How does a binder grip a surface where glycine, alanine and proline lie among histidine, tyrosine and asparagine? Small residues leave backbone exposed and demand a close fit, while their polar neighbours need partners if they are to give up water. This was the problem posed by a site on a bacterial DUF4287 domain-containing protein. Every structure here, and every gain, loss or lack of change, was computed rather than measured.

Target sequence: MPADDKPKGPASYFPSIEKTYGHPIEHWLELVRGRTGMKHMELVTWLKTEHRLGHGHANAIVAYALAAKP

Starting minibinder, 86 residues: LSPFEKFEIAKELAKQPLTEGILKKILKILKEIKKQLKKMIKIRPTQKLKDFKIVVDILIWLIEKILKDGKQKKLIREVIMQINFQ

Computed backbone of the complex, before any changes:
């Protein structure tokens, strides 16, 4: 349990993302994963424009989602 | 050098083939930038500085993953090229 209490990289920002926008992190990850064929910057721009996310938060969500792809 | 100027150096390096040597150079620069940003945010916590630090943290994480297992080189170039502090 203690080793799992400190998320790394983009995941370290997930608590503030949930608090700021009022949705669980899986909400954002599912939205990003469902938009097939889009590149990192396109997904970031989409989150910022359509969902009003901040630049750093949008980057964290997208980088995490894309790094998990096979 | 300012964090912006250092980041421009990292962007130029990222245009080259992302060998282990180049990745280690970029990683060193990013860690220096992170140190500077932590001090600057402590003095003046602007949203631009906070966003920059988030992206730097992501890039450090990506490079460390690449150095460990060789994946995601394309993603790091996409992330590093999007930061513009004009």
């Amino acid at each position: 349990m203690p080793a799992d209490d400190k998320p790394k990289g983009p995941a370290s920002y997930f608590p503030s993302i949930e608090k700021t926008y009022g949705h669980p992190i899986e909400h954002w990850l599912e939205l990003v994963r469902g938009r097939t064929g889009m590149k990192h910057m396109e997904l970031v721009t989409w989150l910022k424009t359509e969902h009003r996310l901040g630049h750093g938060h949008a980057n964290a969500i997208v980088a995490y989602a894309l790094a998990a792809k096979p | 050098l300012s964090p912006f100027e250092k980041f421009e150096i990292a962007k130029e390096l990222a245009k080259q083939p992302l060998t282990e040597g180049i990745l280690k150079k970029i990683l060193k620069i990013l860690k220096e930038i992170k140190k500077q940003l932590k001090k600057m945010i402590k003095i003046r916590p602007t949203q631009k500085l906070k966003d920059f630090k988030i992206v730097v943290d992501i890039l450090i994480w990506l490079i460390e993953k690449i150095l460990k297992d060789g994946k995601q080189k394309k993603l790091i170039r996409e992330v590093i090229m999007q930061i513009n502090f004009q």

The binder met the target mainly through two helices. From helix 3, Asp51 hydrogen-bonded to the backbone of target Gly56, Ile54 and Asp57 met target Tyr13, Val55 and Ile58 lay against target Asn59, and Trp61 covered the target's Lys8 to Pro10 stretch. From helix 4, Leu75, Glu78, Val79 and Gln82 gathered around target His40. This design served as the current lead until a mutant outranked it.

The first mutant, W61M with E78L, was predicted to bind more weakly. Binder Trp61 had spanned target Lys8, Gly9, Pro10 and Ala67, whereas methionine reached only Gly9 and Pro10. Leucine at 78 gave up glutamate's hydrogen bond to the target's His40 backbone and lay against its Leu66 and Ala67. The whole binder shifted, and neither mutation could be blamed alone.

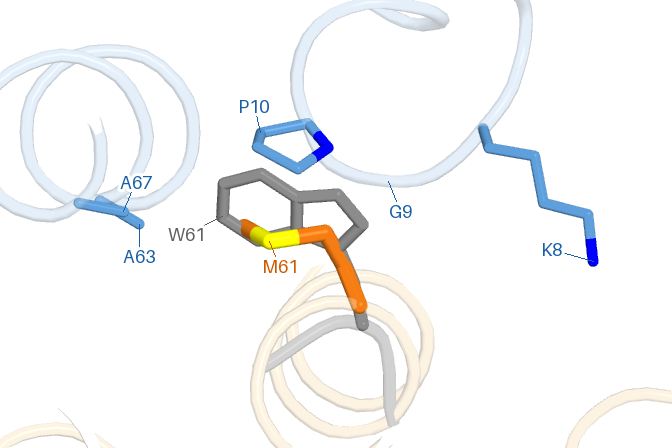
W61M beside target Lys8, Gly9, Pro10 and Ala67, with the old side chain gray, the new one orange and target residues blue. Here and below, any dashes link polar atoms that lie close in one sampled model; the discussion ignores those that don't recur across predictions.

I83N, in the loop after helix 4, was predicted to be helpful. Isoleucine had made no lasting contact, but asparagine hydrogen-bonded to target His55 and Asn59, and binder Trp61 also reached target Tyr64. An amide can both donate and accept hydrogen bonds, which probably suited this polar patch. The mutant became the current lead.

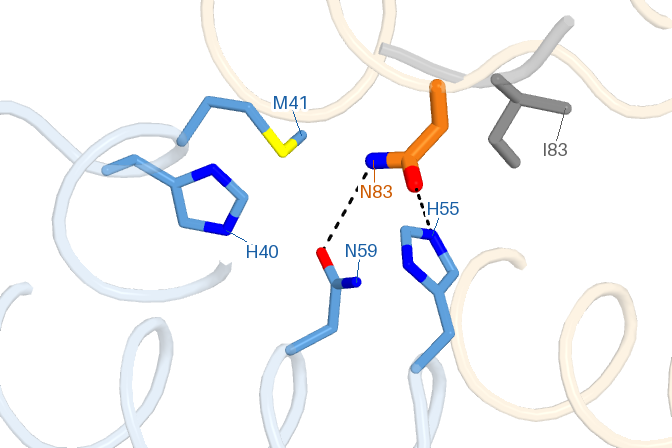
I83N with target His40, Met41, His55 and Asn59.

Combining I54L with V79N was predicted to be severely damaging. Binder Ile54 had rested on target Tyr13 and Gly56, and Val79 on target His40. The mutant could not be placed reliably, so there were no new contacts to inspect. Altered branching at 54, added polarity at 79, or both might have been responsible.

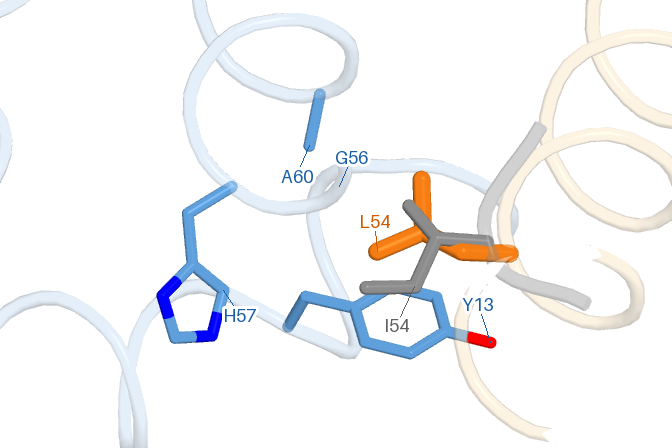
I54L among target Tyr13, Gly56, His57 and Ala60.

The helix 3 pair V55I and I58T was predicted to bind more tightly. Position 55 stayed against target Asn59 with an extra carbon. Ile58 had touched target Pro10, Asn59, Ala60 and Ala63, while the smaller, more polar threonine kept only Pro10. The contacts did not explain the gain, though redistributing bulk may have seated the helix better. Both mutations were carried forward.

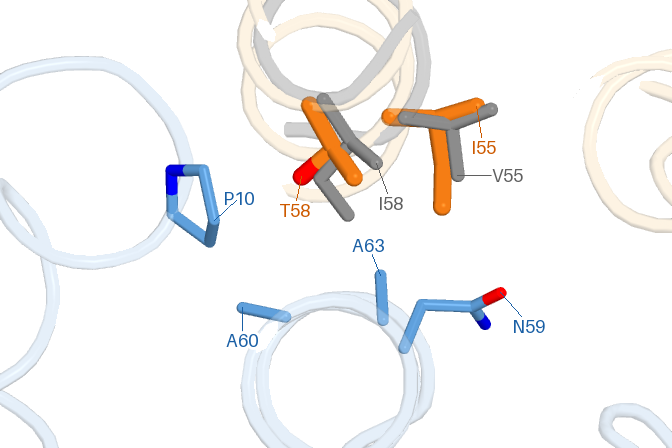
I58T and V55I facing target Pro10, Asn59, Ala60 and Ala63.

For I55T with W61L, the prediction was much weaker binding. Binder Ile55 had leaned on target Asn59, and Trp61 had bridged from the target's Lys8 to Pro10 segment to its Tyr64 and Ala67. No dependable bound arrangement emerged for the mutant. Both mutations removed nonpolar surface from helix 3, a plausible cause.

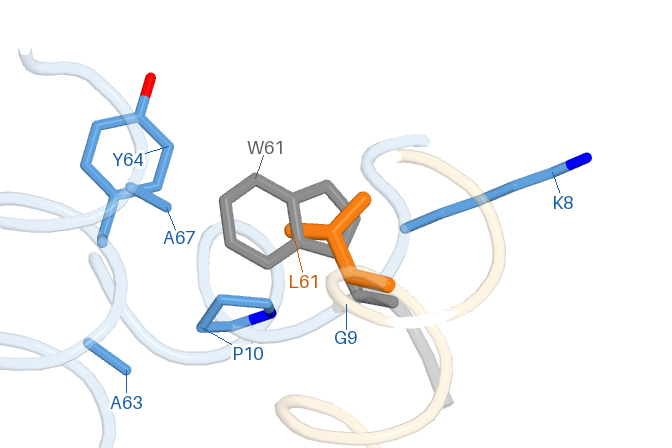
W61L near target Lys8, Gly9, Pro10, Tyr64 and Ala67.

D51G together with I54V was predicted to be very harmful. Valine preserved isoleucine's contacts with target Tyr13 and Gly56, but glycine lost aspartate's packing on target His55 and Gly56, along with the backbone hydrogen bond. Glycine also tends to destabilize helices. Suspicion therefore fell on position 51, although the shorter valine might have contributed.

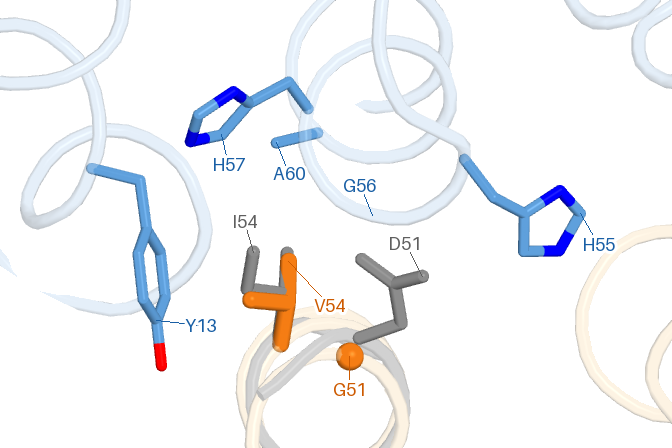
I54V and D51G with target Tyr13, His55 and Gly56.

A mutant carrying D51A and I55L was predicted to bind more weakly. Alanine could not supply aspartate's hydrogen bond and only grazed target Gly56, while leucine drew back from target Asn59. Binder Glu78 also lost its packing against target His40. The milder penalty than in the glycine mutant might reflect alanine's preference for helices, but the accompanying mutations differed.

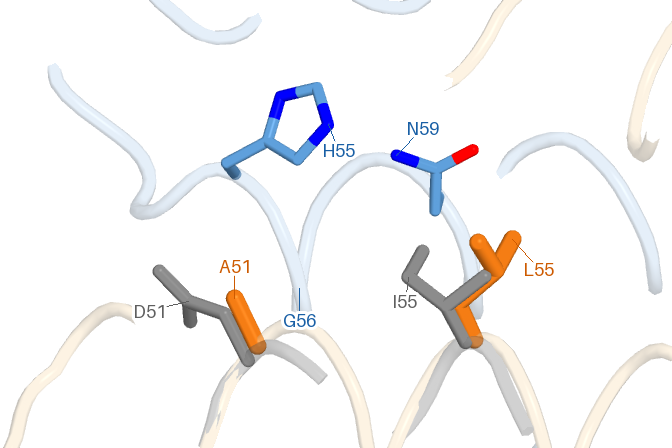
D51A and I55L opposite target His55, Gly56 and Asn59.

On its own, D51Y was predicted to be highly damaging. Tyrosine still lay against target His55 and Gly56, yet the hydrogen bond to the Gly56 backbone was gone. This mutation isolated position 51 and suggested that a bulky ring could not substitute for a short carboxylate able to accept a bond from a backbone NH.

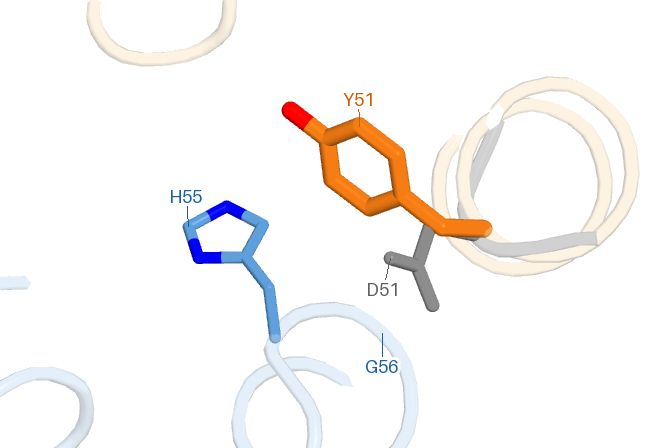
D51Y next to target His55 and Gly56.

L75V paired with N83T was predicted to be harmful. Binder Leu75 had nestled among target His40, Leu66 and Ala67, whereas valine merely brushed the first two. Asn83, which in the current lead bonded to target His55, gave way to a threonine with no stable contact. Both replacements probably lacked reach, though their effects could not be separated.

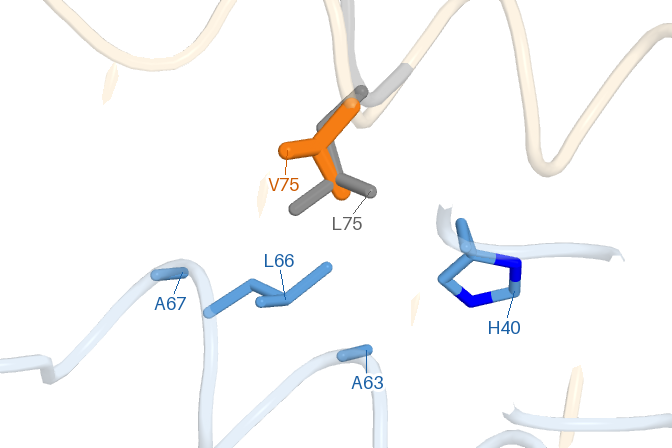
L75V among target His40, Ala63, Leu66 and Ala67.

Weaker binding was also predicted for D51K. Lysine kept contact with target His55 but lost both the packing and the hydrogen bond at Gly56. A new bond from binder Gln72 to the backbone of target Leu66 apparently did not compensate. Since reversing the charge cost less than introducing tyrosine, shape probably mattered here as well as charge.

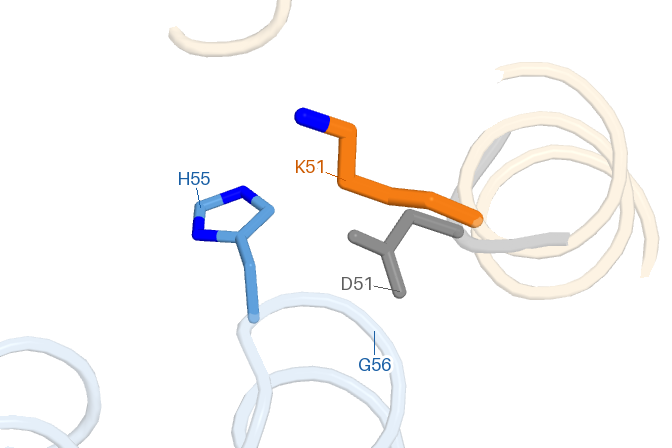
D51K alongside target His55 and Gly56.

V79N alone was predicted to be tolerated, with no clear change, and the current lead kept valine. Asparagine maintained the contact with target His40 and added a hydrogen bond to target Asn59, perhaps just repaying the cost of taking an amide out of water. This pointed toward I54L as the problem in the earlier pair, although the lead had since changed at positions 55 and 58.

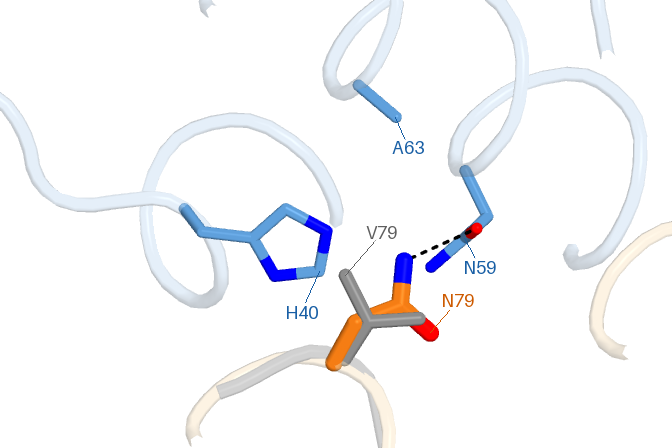
V79N with target His40, Asn59 and Ala63.

In the loop before helix 4, Q72L was predicted to be damaging. Glutamine and leucine both rested on target Ala67, so the contacts offered no direct explanation. Glutamine did bond to the target backbone in several other models, an option that a leucine side chain lacks.

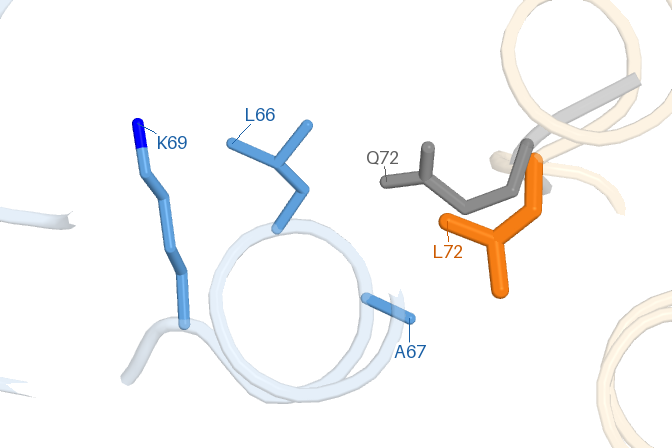
Q72L near target Leu66, Ala67 and Lys69.

I76F and Q82G, both in helix 4, were together predicted to be advantageous. Neither residue at 76 touched the target consistently, and glycine gave up most of glutamine's contact with target Met41. Meanwhile binder Asn83 regained its hydrogen bond to target Asn59. The benefit may have been indirect, through a small adjustment of the helix end, and could not be assigned to either mutation. Both entered the current lead.

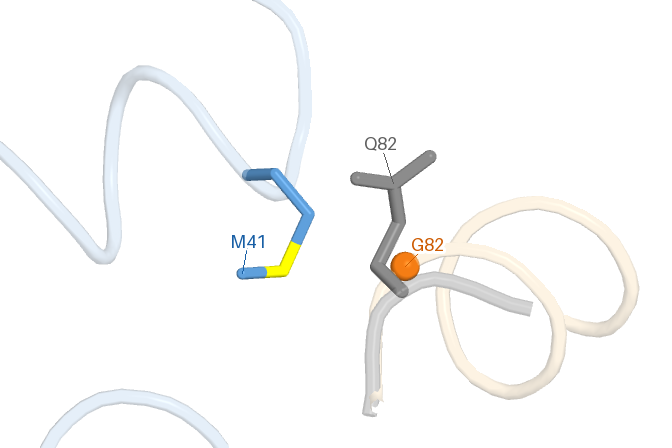
Q82G beside target Met41.

D57A with E78D was predicted to be harmless but brought no gain, and was not kept. Alanine lost aspartate's hydrogen bond to target Tyr13 and only skimmed that residue and Gly9. Either acid at 78 lay at the fringe of target His40 and Met41. The bond from position 57 thus seemed dispensable, possibly because water could replace it.

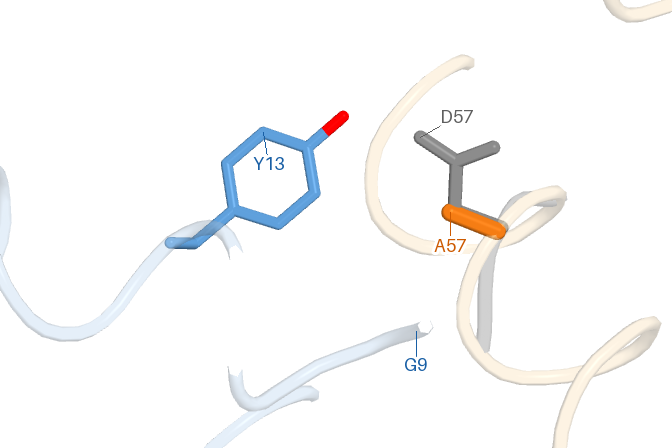
D57A with target Gly9 and Tyr13.

Predicted binding was essentially unchanged by K74E with V79M, so the current lead stood. Binder position 74 made no persistent contact with either charge. Methionine at 79 retained target His40 and extended to Asn59, and binder Gln72 bonded to the backbone of target Leu66. Additional contact did not translate into a better design.

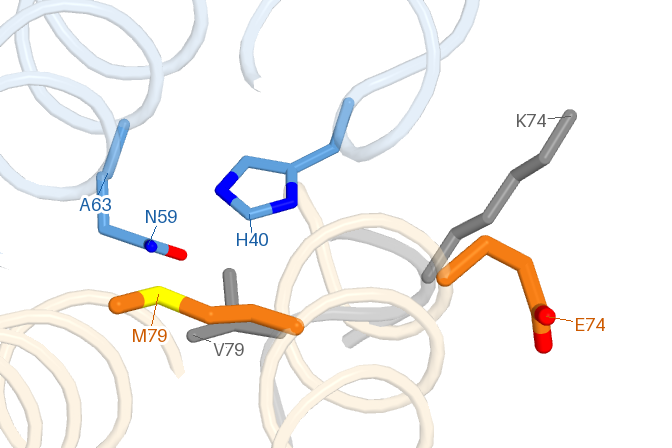
V79M and K74E shown with target His40, Asn59 and Ala63.

The single mutation W61I was predicted to be harmful. Isoleucine held on to target Lys8 and Gly9 but lost Pro10, Tyr64 and Ala67, and binder Lys65 also parted from target Ala67. New bonds from binder Gln72 to the target backbone at Ala67 and Lys69 did not make up the difference. The broad indole probably spanned a gap that smaller side chains could not, consistent with the methionine and leucine mutants.

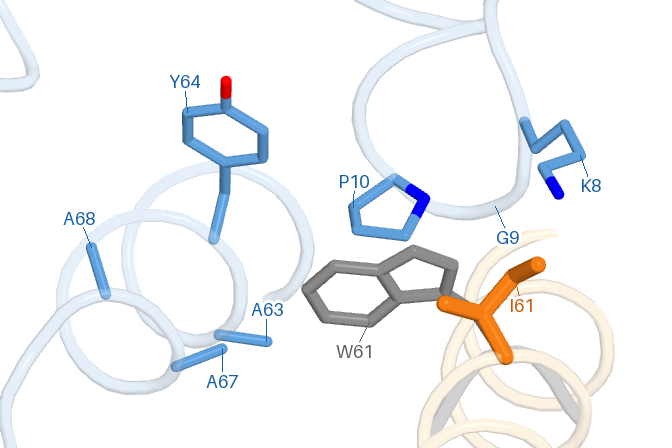
W61I amid target Lys8, Gly9, Pro10, Tyr64 and Ala67.

V79I was predicted to be tolerated, without an advantage that would displace valine. Both side chains lay on target His40, although binder Lys65 lost its contact with target Ala67. Taken with asparagine and methionine, isoleucine suggested that this position had room for varied side chains.

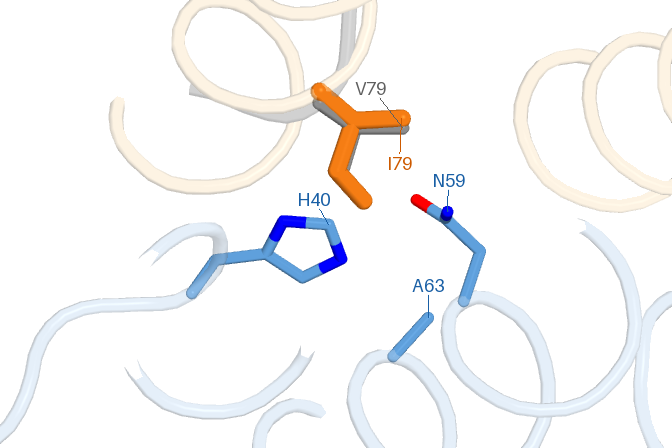
V79I facing target His40, Asn59 and Ala63.

K53I, in helix 3, was predicted to leave binding about the same and was not adopted. Lysine had hydrogen-bonded to target Tyr13, which isoleucine scarcely reached, and binder Lys65 again left target Ala67. As at position 57, an individual bond to this tyrosine appeared to contribute little.

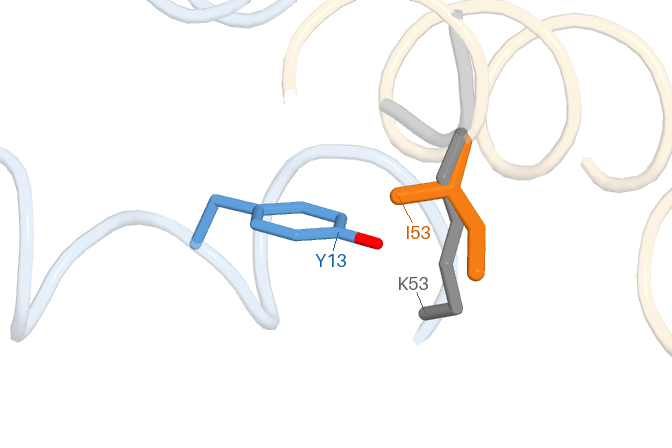
K53I next to target Tyr13.

The best design overall carried V55I, I58T, I76F, Q82G and I83N. It had a confidently modelled interface and was predicted to bind much more tightly than the start.

Final sequence: LSPFEKFEIAKELAKQPLTEGILKKILKILKEIKKQLKKMIKIRPTQKLKDFKIIVDTLIWLIEKILKDGKQKKLFREVIMGNNFQ

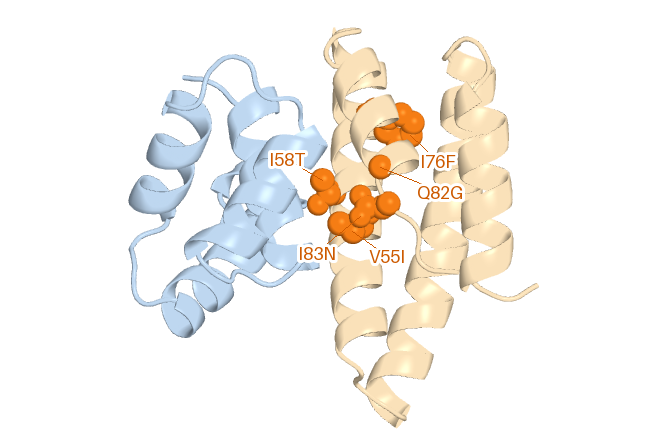
The final complex, with the target pale blue, the binder pale orange and side chains that differ from the start as orange spheres.

The predictions favored three features above all: aspartate at binder position 51 to bond with the backbone of target Gly56, tryptophan at 61 to bridge the target's Pro10 and Ala67 regions, and asparagine at 83 to pair with target His55 and Asn59. Around these they preferred the binder's Gln72 and, on the evidence of paired mutations only, isoleucine at 54 and 55, the small polar threonine at 58, leucine at 75, and phenylalanine at 76 with glycine at 82. Binder positions 53, 57, 74, 78 and 79 were more permissive. The changes to avoid were removing the carboxylate at 51, exchanging the indole at 61 for an aliphatic chain, putting leucine at 72 and, less certainly, shortening or rebranching the nonpolar side chains at 54, 55 and 75.